Q: What surface of the target does this binder cover, and what are the two chains? The target is the transcription factor Pcc1 from Candidatus Bathyarchaeota, in a sequence that may be one domain of it. The binder is a nanobody, numbered here sequentially along its chain.

Target sequence: MRKKFLVDAKVSMDIGSKIKAEKIVEALRLEAKSMSTLRFKVLLRRKGRKILIIFKSSDLSALRSSINSFCRWVNMLRNVLDTLG

Starting nanobody sequence: QVQLQESGGGLVQAGGSLRLSCAASGRTLRNYVVGWYRQAPGKERELVATIIGESVTVYADSVRGRFTIARDNAKNTVYLQMNSLNPEDTAVYYCNAVGMDFLSGIEYDYWGQGTQVTVSS

Co-folded model of the target and the binder:
């Protein structure tokens, strides 16, 4: 039997700039790839000035921790980009 | 645990160049956000350049076009190439590395000791 994810979670964040959103998605692509497994997957998309992070998991503890960590990381990246312009 | 060692600072005449190095021991900086900050006497520390992920680079307006940040993952080192230096670039330059373990949520925030850059007129 193939494995099945129990939960999908989607986080949409308005970065306010297409260029900054592009930079954030590029910066996160490596992390999202390294975390994706048969039981946990992270997908990233940019739509205009927004980024969409899609989490799929059969492990609720990993899901909660990962959502918190990615959101904090995105906020840190946004602050860096805003500081430098 | 990670230690950051800056090197490459010194005295240079205006118009000259220096290359700063930030070498890490312990852990790879591959997934870290690495920034160069500087602090001139009597001023607050300011971020001048950062490299995010593999190759995303961002610069302060005051150094854009003159400074270049680059990452060499094989040597676990981040460089700051500083060209066309002027006396206003005189400062202590610090390397900062910020990382996160996304499953545990543990944040890592490391600073080097700083390296002095002095640009004479």

A: The nanobody covers a helical surface drawn from two stretches of the target, residues 23 to 35 and 65 to 84. Much of it is oily: Ala27, Leu30, Met35, Phe70, Trp73, Met76, Leu77, Val80, Leu81 and Leu84. Charge comes from Lys23, Glu26, Glu31 and Arg72, and Ser65 and Ser69 add polar spots. The structures and every verdict on binding here are output from a prediction model, not laboratory measurements, so whether any design really binds is unknown. The incumbent is the best design so far, at first the starting nanobody.

Q: The first variant makes two edits, Val33 to Ala in CDR1 and Val58 to Ile in CDR2. How does it fare?

A: It ranks far worse, a large predicted loss, and the incumbent stays. Before the edits, binder Val33 lies against target Trp73 and Met76, while Val58 lies against Leu81 and Leu84. Afterward the model settles on no reliable placement, so there are no new contacts to compare. One edit shrinks an oily side chain and the other enlarges one; this pair cannot say which matters.

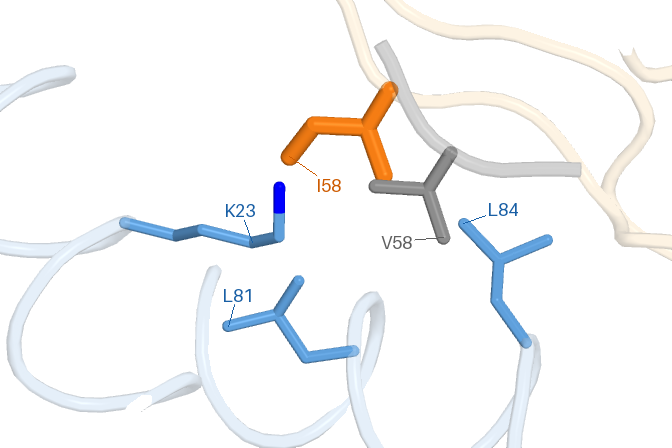
Val58 to Ile, with the old side chain in gray, the new one in orange and target residues Lys23, Leu81 and Leu84 in blue. Only one of the repeated predictions is pictured each time, with dashes for its possible hydrogen bonds; the text follows the consensus of the predictions, so the two can differ.

Q: What about Asn31 to Ser, in CDR1?

A: It ranks about the same, and the incumbent is kept. Asn31 has only slight contact with target Leu30, Glu31 and Trp73. Ser31, smaller but still polar, keeps a light touch on Glu31 and Trp73. With so little contact on either side of the edit, a flat result is unsurprising.

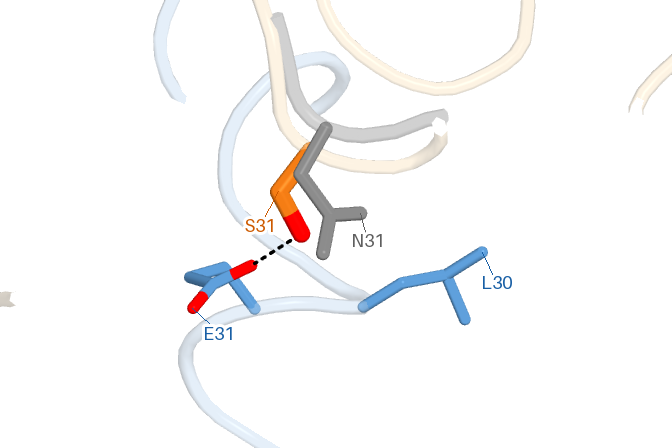
Asn31 to Ser, shown with target residues Leu30 and Glu31.

Q: Val98 to Ile, in CDR3, adds a little oily bulk. Where does that variant land?

A: Level with the incumbent, which remains in place. Both Val98 and Ile98 rest against target Trp73. The two side chains are alike in character and close in size, which probably explains why the model sees no real difference.

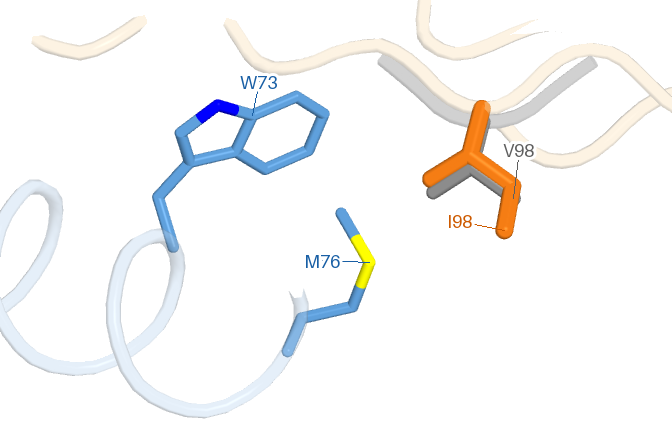
Val98 to Ile, shown with target residues Trp73 and Met76.

Q: The next variant pairs Val98 to Ile with Met100 to Tyr, both in CDR3. What is the outcome?

A: A large predicted loss: it ranks far worse, and the incumbent stands. Met100 normally lies against target Ser69, Arg72 and Trp73, and Val98 against Trp73. The new complex has no dependable placement, so its contacts cannot be read. Since Ile98 alone is neutral, suspicion falls on Tyr100, perhaps because its larger, more polar side chain suits the spot less well, though an effect of the combination remains possible.

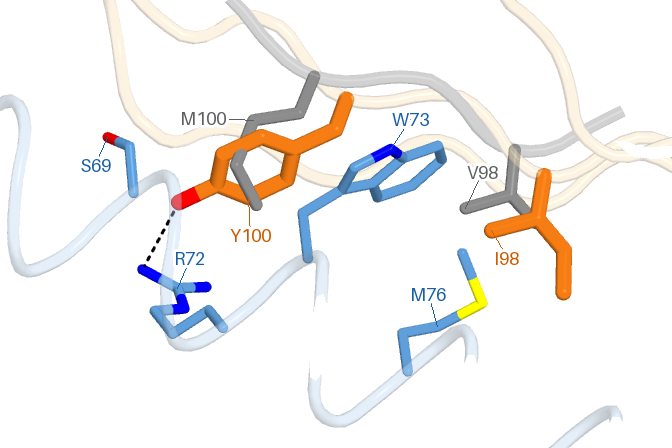
Met100 to Tyr and Val98 to Ile, shown with target residues Ser69, Arg72, Trp73 and Met76.

Q: Next come Phe102 to Val and Gly105 to Ser together, again in CDR3. Does the pair move the ranking?

A: Downward: the variant ranks worse, and the incumbent is unchanged. Phe102 touches target Glu31, Met35, Ser69, Phe70 and Trp73, and its backbone hydrogen-bonds to Ser69. The backbone of Gly105 hydrogen-bonds to Arg72. The edited complex is not placed reliably enough to show what becomes of these. Val102 is smaller and lacks an aromatic ring, a plausible handicap, but Ser105 could share the blame.

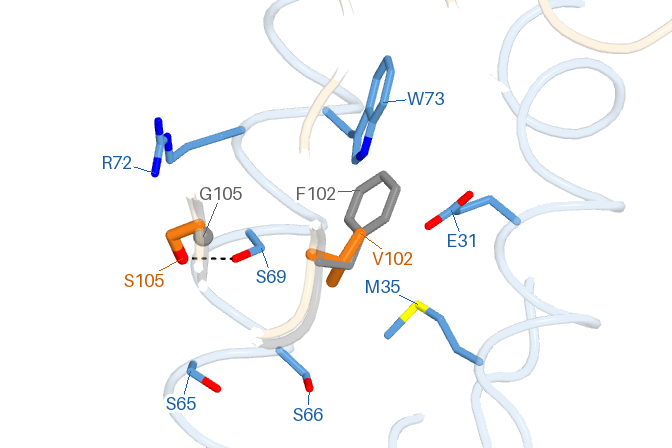
Phe102 to Val and Gly105 to Ser, shown with target residues including Glu31, Met35, Ser69, Arg72 and Trp73.

Q: Tyr59 to Gly, at the end of CDR2, removes a whole aromatic side chain. What follows?

A: Almost nothing: the variant ranks about the same, and the incumbent holds. Tyr59 only grazes target Leu84, and Gly59 does likewise. The large side chain appears to contribute little at this interface, so losing it costs little in the prediction.

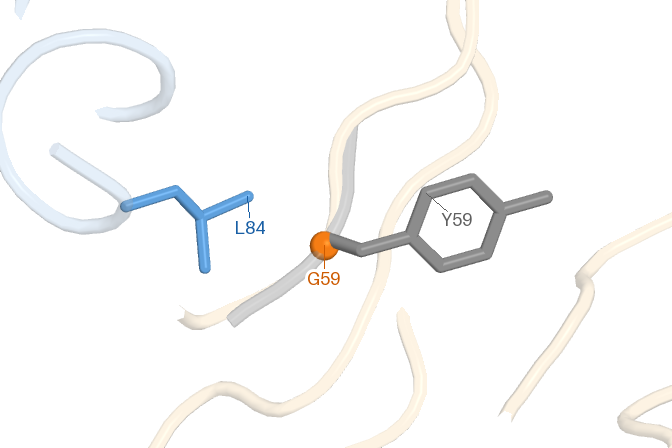
Tyr59 to Gly, shown with target residue Leu84.

Q: Another pair follows, Asn31 to Leu in CDR1 and Phe102 to Thr in CDR3. How does it rank?

A: Worse than the incumbent, which stays. Leu31 has no lasting contact with the target, and Thr102 retains only a faint touch on Glu31, Ser69 and Trp73, without the backbone hydrogen bond to Ser69. Binder Val33 and Val98 also lose Trp73, and Leu103 loses Met35. New contacts appear: Arg30 forms a salt bridge with target Glu31, while Tyr32 touches Leu28 and hydrogen-bonds to the backbone of Ala27. They do not rescue the ranking. Thr is small and polar where Phe was large and oily, a likely contributor, but Leu31 is not tested alone.

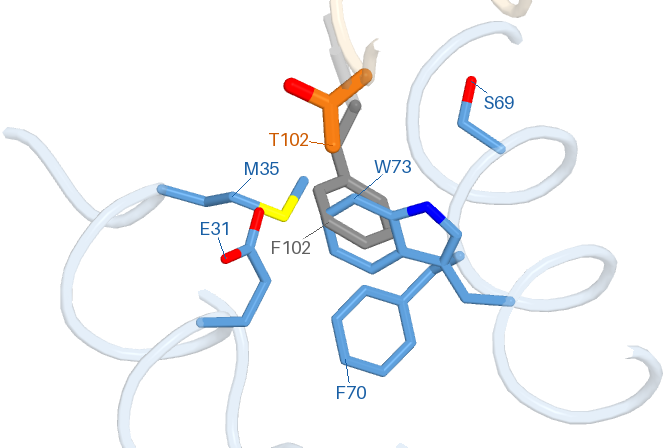
Phe102 to Thr, shown with target residues Glu31, Met35, Ser69, Phe70 and Trp73.

Q: Met100 to Thr is a single edit in CDR3. What does it do?

A: It ranks far worse, a large predicted loss from one side chain, and the incumbent remains. Met100 contacts target Ser69, Arg72 and Trp73; with Thr100 the model finds no trustworthy placement. Thr is shorter and more polar, so the likeliest reading is that this position needs the long, oily reach of Met.

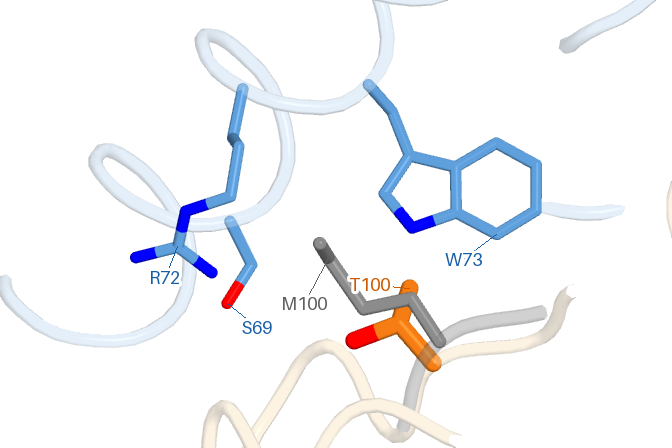
Met100 to Thr, shown with target residues Ser69, Arg72 and Trp73.

Q: Two distant edits are combined next, Glu54 to Phe in CDR2 and Glu107 to Gly in CDR3. What is the result?

A: The variant ranks worse, so the incumbent carries on. Glu107 forms a salt bridge with target Arg72, and Gly107, with no side chain to carry a charge, cannot. Glu54 only brushes Leu30, and Phe54 makes no steady contact at all. The lost charge pairing is a reasonable suspect, but the edits are not separated.

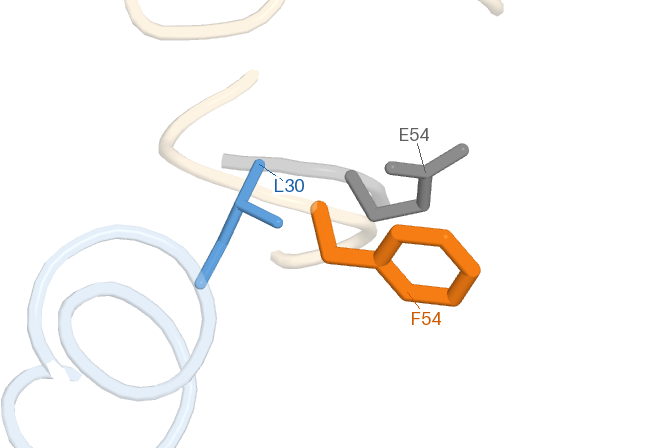
Glu54 to Phe, shown with target residue Leu30.

Q: Phe102 to Tyr keeps the aromatic ring and adds a hydroxyl. Does the position accept it?

A: Not according to the prediction: the variant ranks worse, and the incumbent is retained. Tyr102 keeps every contact Phe102 had, including the backbone hydrogen bond to target Ser69, and gains a hydrogen bond to Trp73. Glu107 also rests against Arg72, while binder Leu103 loses Met35. An extra hydrogen bond is evidently no guarantee of a better ranking; the added polar group may be unwelcome among oily neighbors.

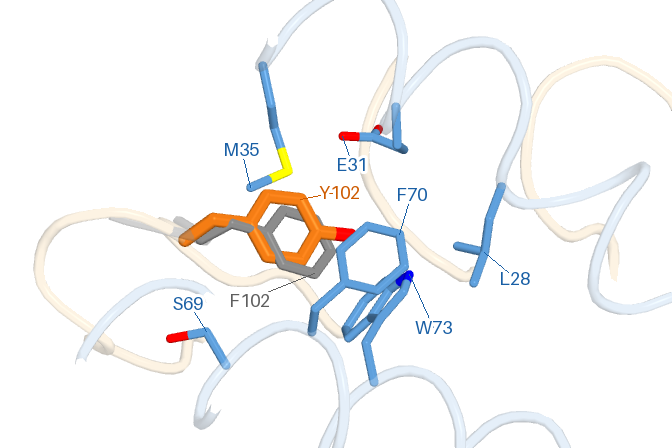
Phe102 to Tyr, shown with target residues including Glu31, Met35, Ser69, Phe70 and Trp73.

Q: Val58 to Ala, in CDR2, is tried alone. What happens?

A: The variant ranks better, a predicted gain, and becomes the new incumbent. Val58 lies against target Leu81 and Leu84; Ala58 makes only light contact with them and with Lys23. Meanwhile the backbone of neighboring Thr57 picks up a hydrogen bond to Lys23. The smaller side chain may simply leave more room here, so fewer side-chain contacts need not mean a poorer design.

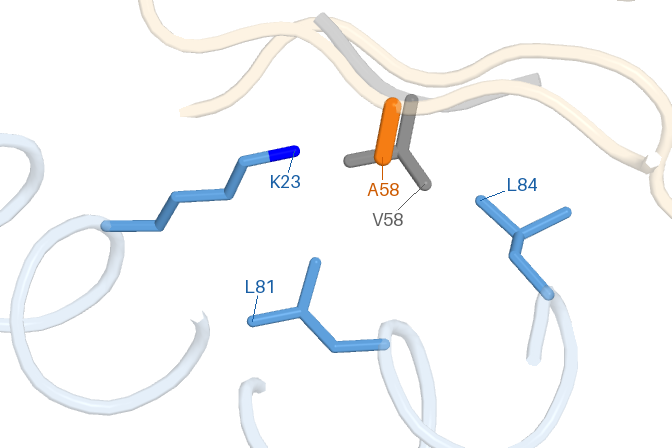
Val58 to Ala, shown with target residues Lys23, Leu81 and Leu84.

Q: With Ala58 now in place, the next variant combines Thr50 to Asn in CDR2 with Phe102 to Leu in CDR3. How does it compare?

A: It ranks worse, and the Ala58 design stays the incumbent. The contacts do not explain why. Asn50 still touches target Val80 and Leu84, and Leu102 keeps all of Phe102's partners along with the backbone hydrogen bond to Ser69. There are even additions: Ala58 against Leu84, Val98 against Met76, and a backbone hydrogen bond from Gly105 to Ser69. Neither edit can be singled out.

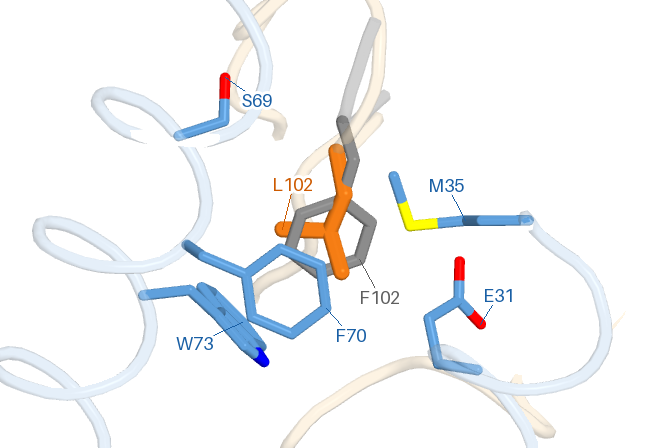
Phe102 to Leu, shown with target residues Glu31, Met35, Ser69, Phe70 and Trp73.

Q: Thr50 to Leu is then joined with Gly105 to Ser. Where does this variant rank?

A: Far worse, a large predicted loss that leaves the incumbent as it was. Yet Leu50 touches the same target residues as Thr50, Val80 and Leu84, and Ser105 keeps the backbone hydrogen bond to Arg72 while adding a side-chain one to Ser69. The listed contacts give no cause. Leu's extra bulk is one possibility, but the edits come as a pair.

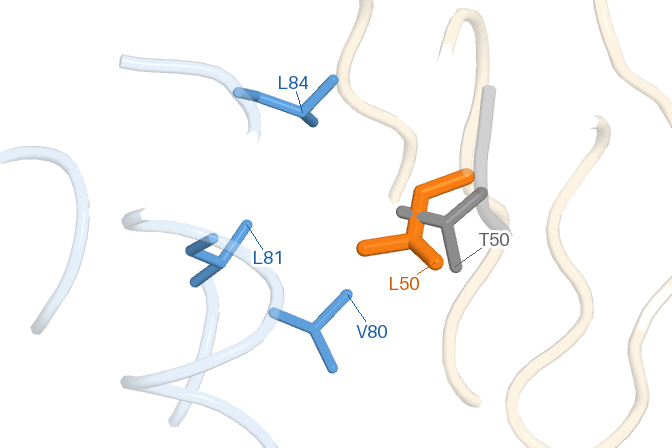
Thr50 to Leu, shown with target residues Val80, Leu81 and Leu84.

Q: Val33 to Ile, in CDR1, is a modest enlargement. Does it register?

A: Hardly: it ranks about the same, and the incumbent stays. Val33 lies against target Trp73 and Met76, while Ile33 lies against Trp73 and Leu77. One oily neighbor replaces another, which fits a level result.

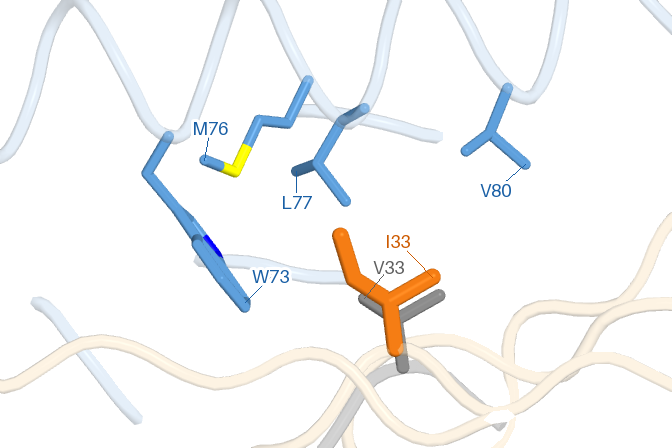
Val33 to Ile, shown with target residues Trp73, Met76, Leu77 and Val80.

Q: Position 31 returns with Asn31 to Gly. What changes?

A: The ranking does not, to any real extent, and the incumbent is kept. Asn31 rests against target Glu31; Gly31 only skims Glu31 and Trp73. Framework residue Leu47 gains contact with Thr83. Removing the side chain costs little in the prediction, as though the position carries little of the interface.

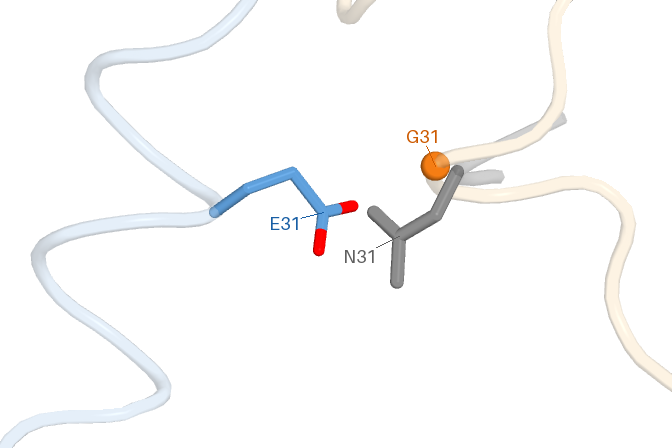
Asn31 to Gly, shown with target residue Glu31.

Q: Thr57 to Pro is next, in CDR2. What is the verdict?

A: It ranks better, a predicted gain, and Pro57 joins Ala58 in the new incumbent. The contact at this position is the same before and after: a backbone hydrogen bond to target Lys23. That bond belongs to the backbone, so it can survive a change of side chain. The source of the gain, however, is not visible in the contacts.

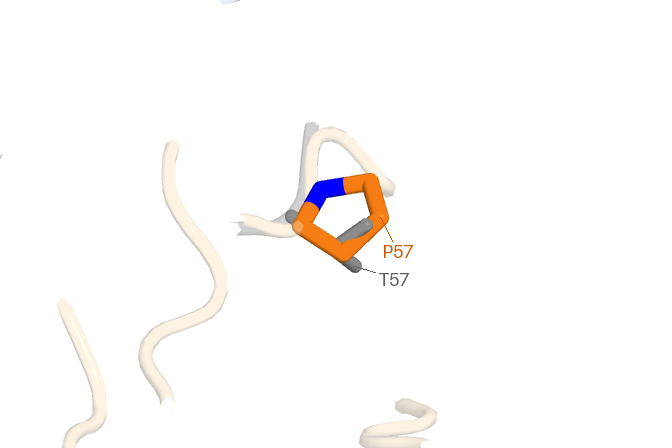
Thr57 to Pro, where no target residue lies close enough to be drawn.

Q: Asn31 to Ser is repeated on this newer background. Is the answer different?

A: No, it again ranks on a par with the incumbent, which stays. This time Asn31 is modelled with a hydrogen bond to target Glu31, and Ser31 has only slight contact with Glu31 and Trp73. Even the loss of that bond leaves the ranking level, so the bond probably adds little.

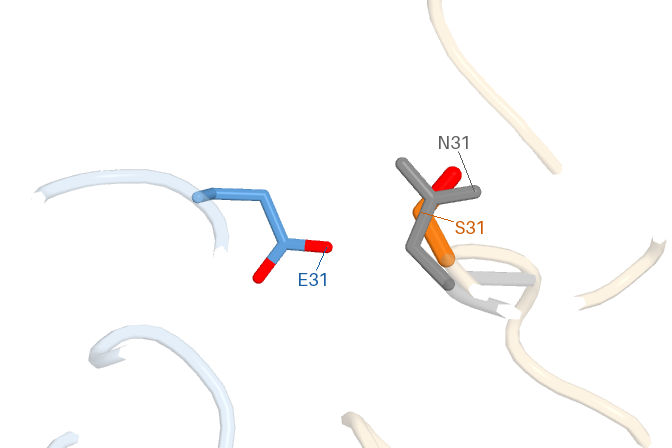
Asn31 to Ser on the newer background, shown with target residue Glu31.

Q: Two CDR1 edits come together, Leu29 to Ile and Val33 to Ile. What do they do?

A: The variant ranks better, another predicted gain, and both edits enter the incumbent. Residue 29 has no steady target contact as Leu or as Ile. Val33 touches target Trp73 and Met76; Ile33 touches those plus Leu77 and Val80. Glu107 gains contact with Met76, and Val98 loses Trp73. The wider oily contact of Ile33 may help, but Ile33 alone was neutral on an earlier background, so the credit stays with the pair.

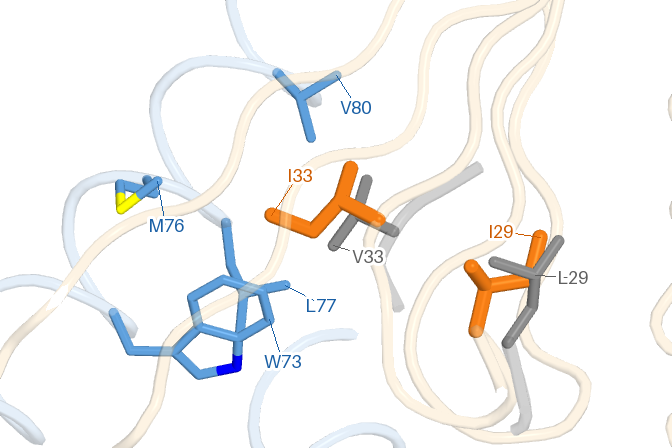
Val33 to Ile and Leu29 to Ile, shown with target residues Trp73, Met76, Leu77 and Val80.

Q: Last is Thr50 to Ala, in CDR2. How does it end?

A: Evenly: the variant ranks about the same, and the incumbent is unchanged. Thr50 lies against target Val80, and Ala50 makes only light contact with Val80 and Leu84. Ile33 loses Val80, Ile52 loses Lys23, and the backbone hydrogen bond from Pro57 to Lys23 disappears. Those losses look costly, yet the ranking barely registers them, and the contacts do not say why.

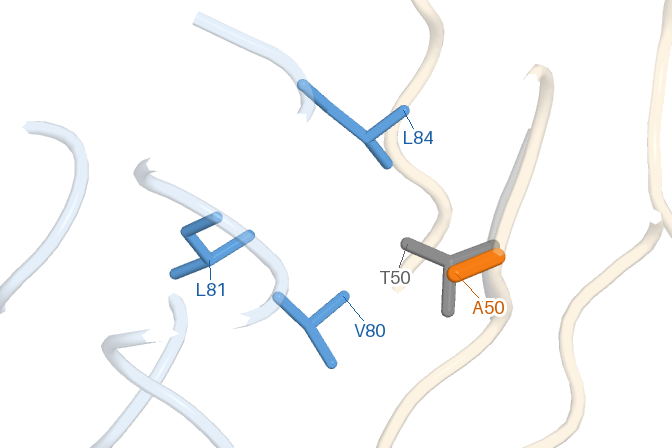
Thr50 to Ala, shown with target residues Val80, Leu81 and Leu84.

Q: Which design is best overall, and what is its sequence?

A: The best is the incumbent carrying Ile29, Ile33, Pro57 and Ala58. It ranks far better than the starting nanobody, a large predicted gain, and the model places its interface with confidence.

Final nanobody sequence: QVQLQESGGGLVQAGGSLRLSCAASGRTIRNYIVGWYRQAPGKERELVATIIGESVPAYADSVRGRFTIARDNAKNTVYLQMNSLNPEDTAVYYCNAVGMDFLSGIEYDYWGQGTQVTVSS

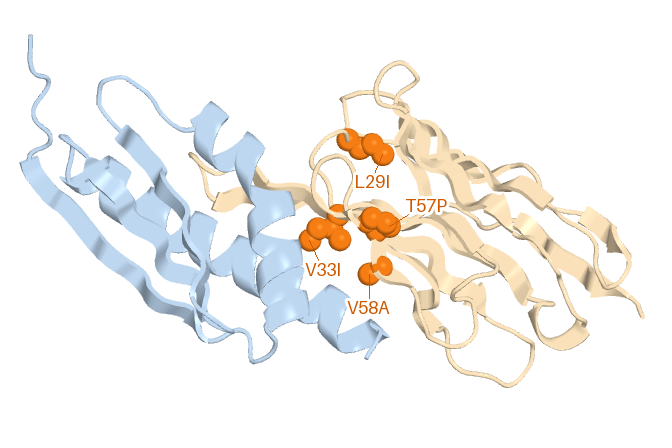
The whole final complex, with the target in pale blue, the nanobody in pale orange and the side chains that differ from the start as orange spheres.

Q: What, then, does this target want from a binder?

A: The predictions favor an oily core from CDR3 and CDR1, with compact residues in CDR2. At position 102, Phe meets Glu31, Met35, Ser69, Phe70 and Trp73 of the target. Tyr alone ranks worse there, as do Val, Thr and Leu, each tested alongside another edit, so keeping Phe is favored. At position 100, Met is favored against Ser69, Arg72 and Trp73: Thr alone ranks far worse, and so does Tyr when paired with the otherwise neutral Ile98.

Position 33 suits a branched oily side chain facing Trp73 and Met76. Ile is at least as good as Val, while Ala is doubtful, having been tried only in a losing pair. In CDR2, small Ala at 58 and Pro at 57 are favored. Position 50 tolerates Thr or Ala; Asn and Leu appear only in losing pairs, so larger side chains there are a risk rather than a proven fault.

For charge, Glu107 opposite Arg72 is worth keeping, though its removal was tested only together with Phe54. Gly105 also merits caution, since Ser appears there only in two losing pairs. Positions 31, 59 and 98 look more forgiving: Ser or Gly at 31, Gly at 59 and Ile at 98 all rank level when tested alone.

The broader lesson is to avoid polar or shortened replacements at the oily CDR3 anchors, and not to judge an edit by counting its contacts. Tyr102 gains a hydrogen bond and ranks worse; Ala58 gives up side-chain contact and ranks better.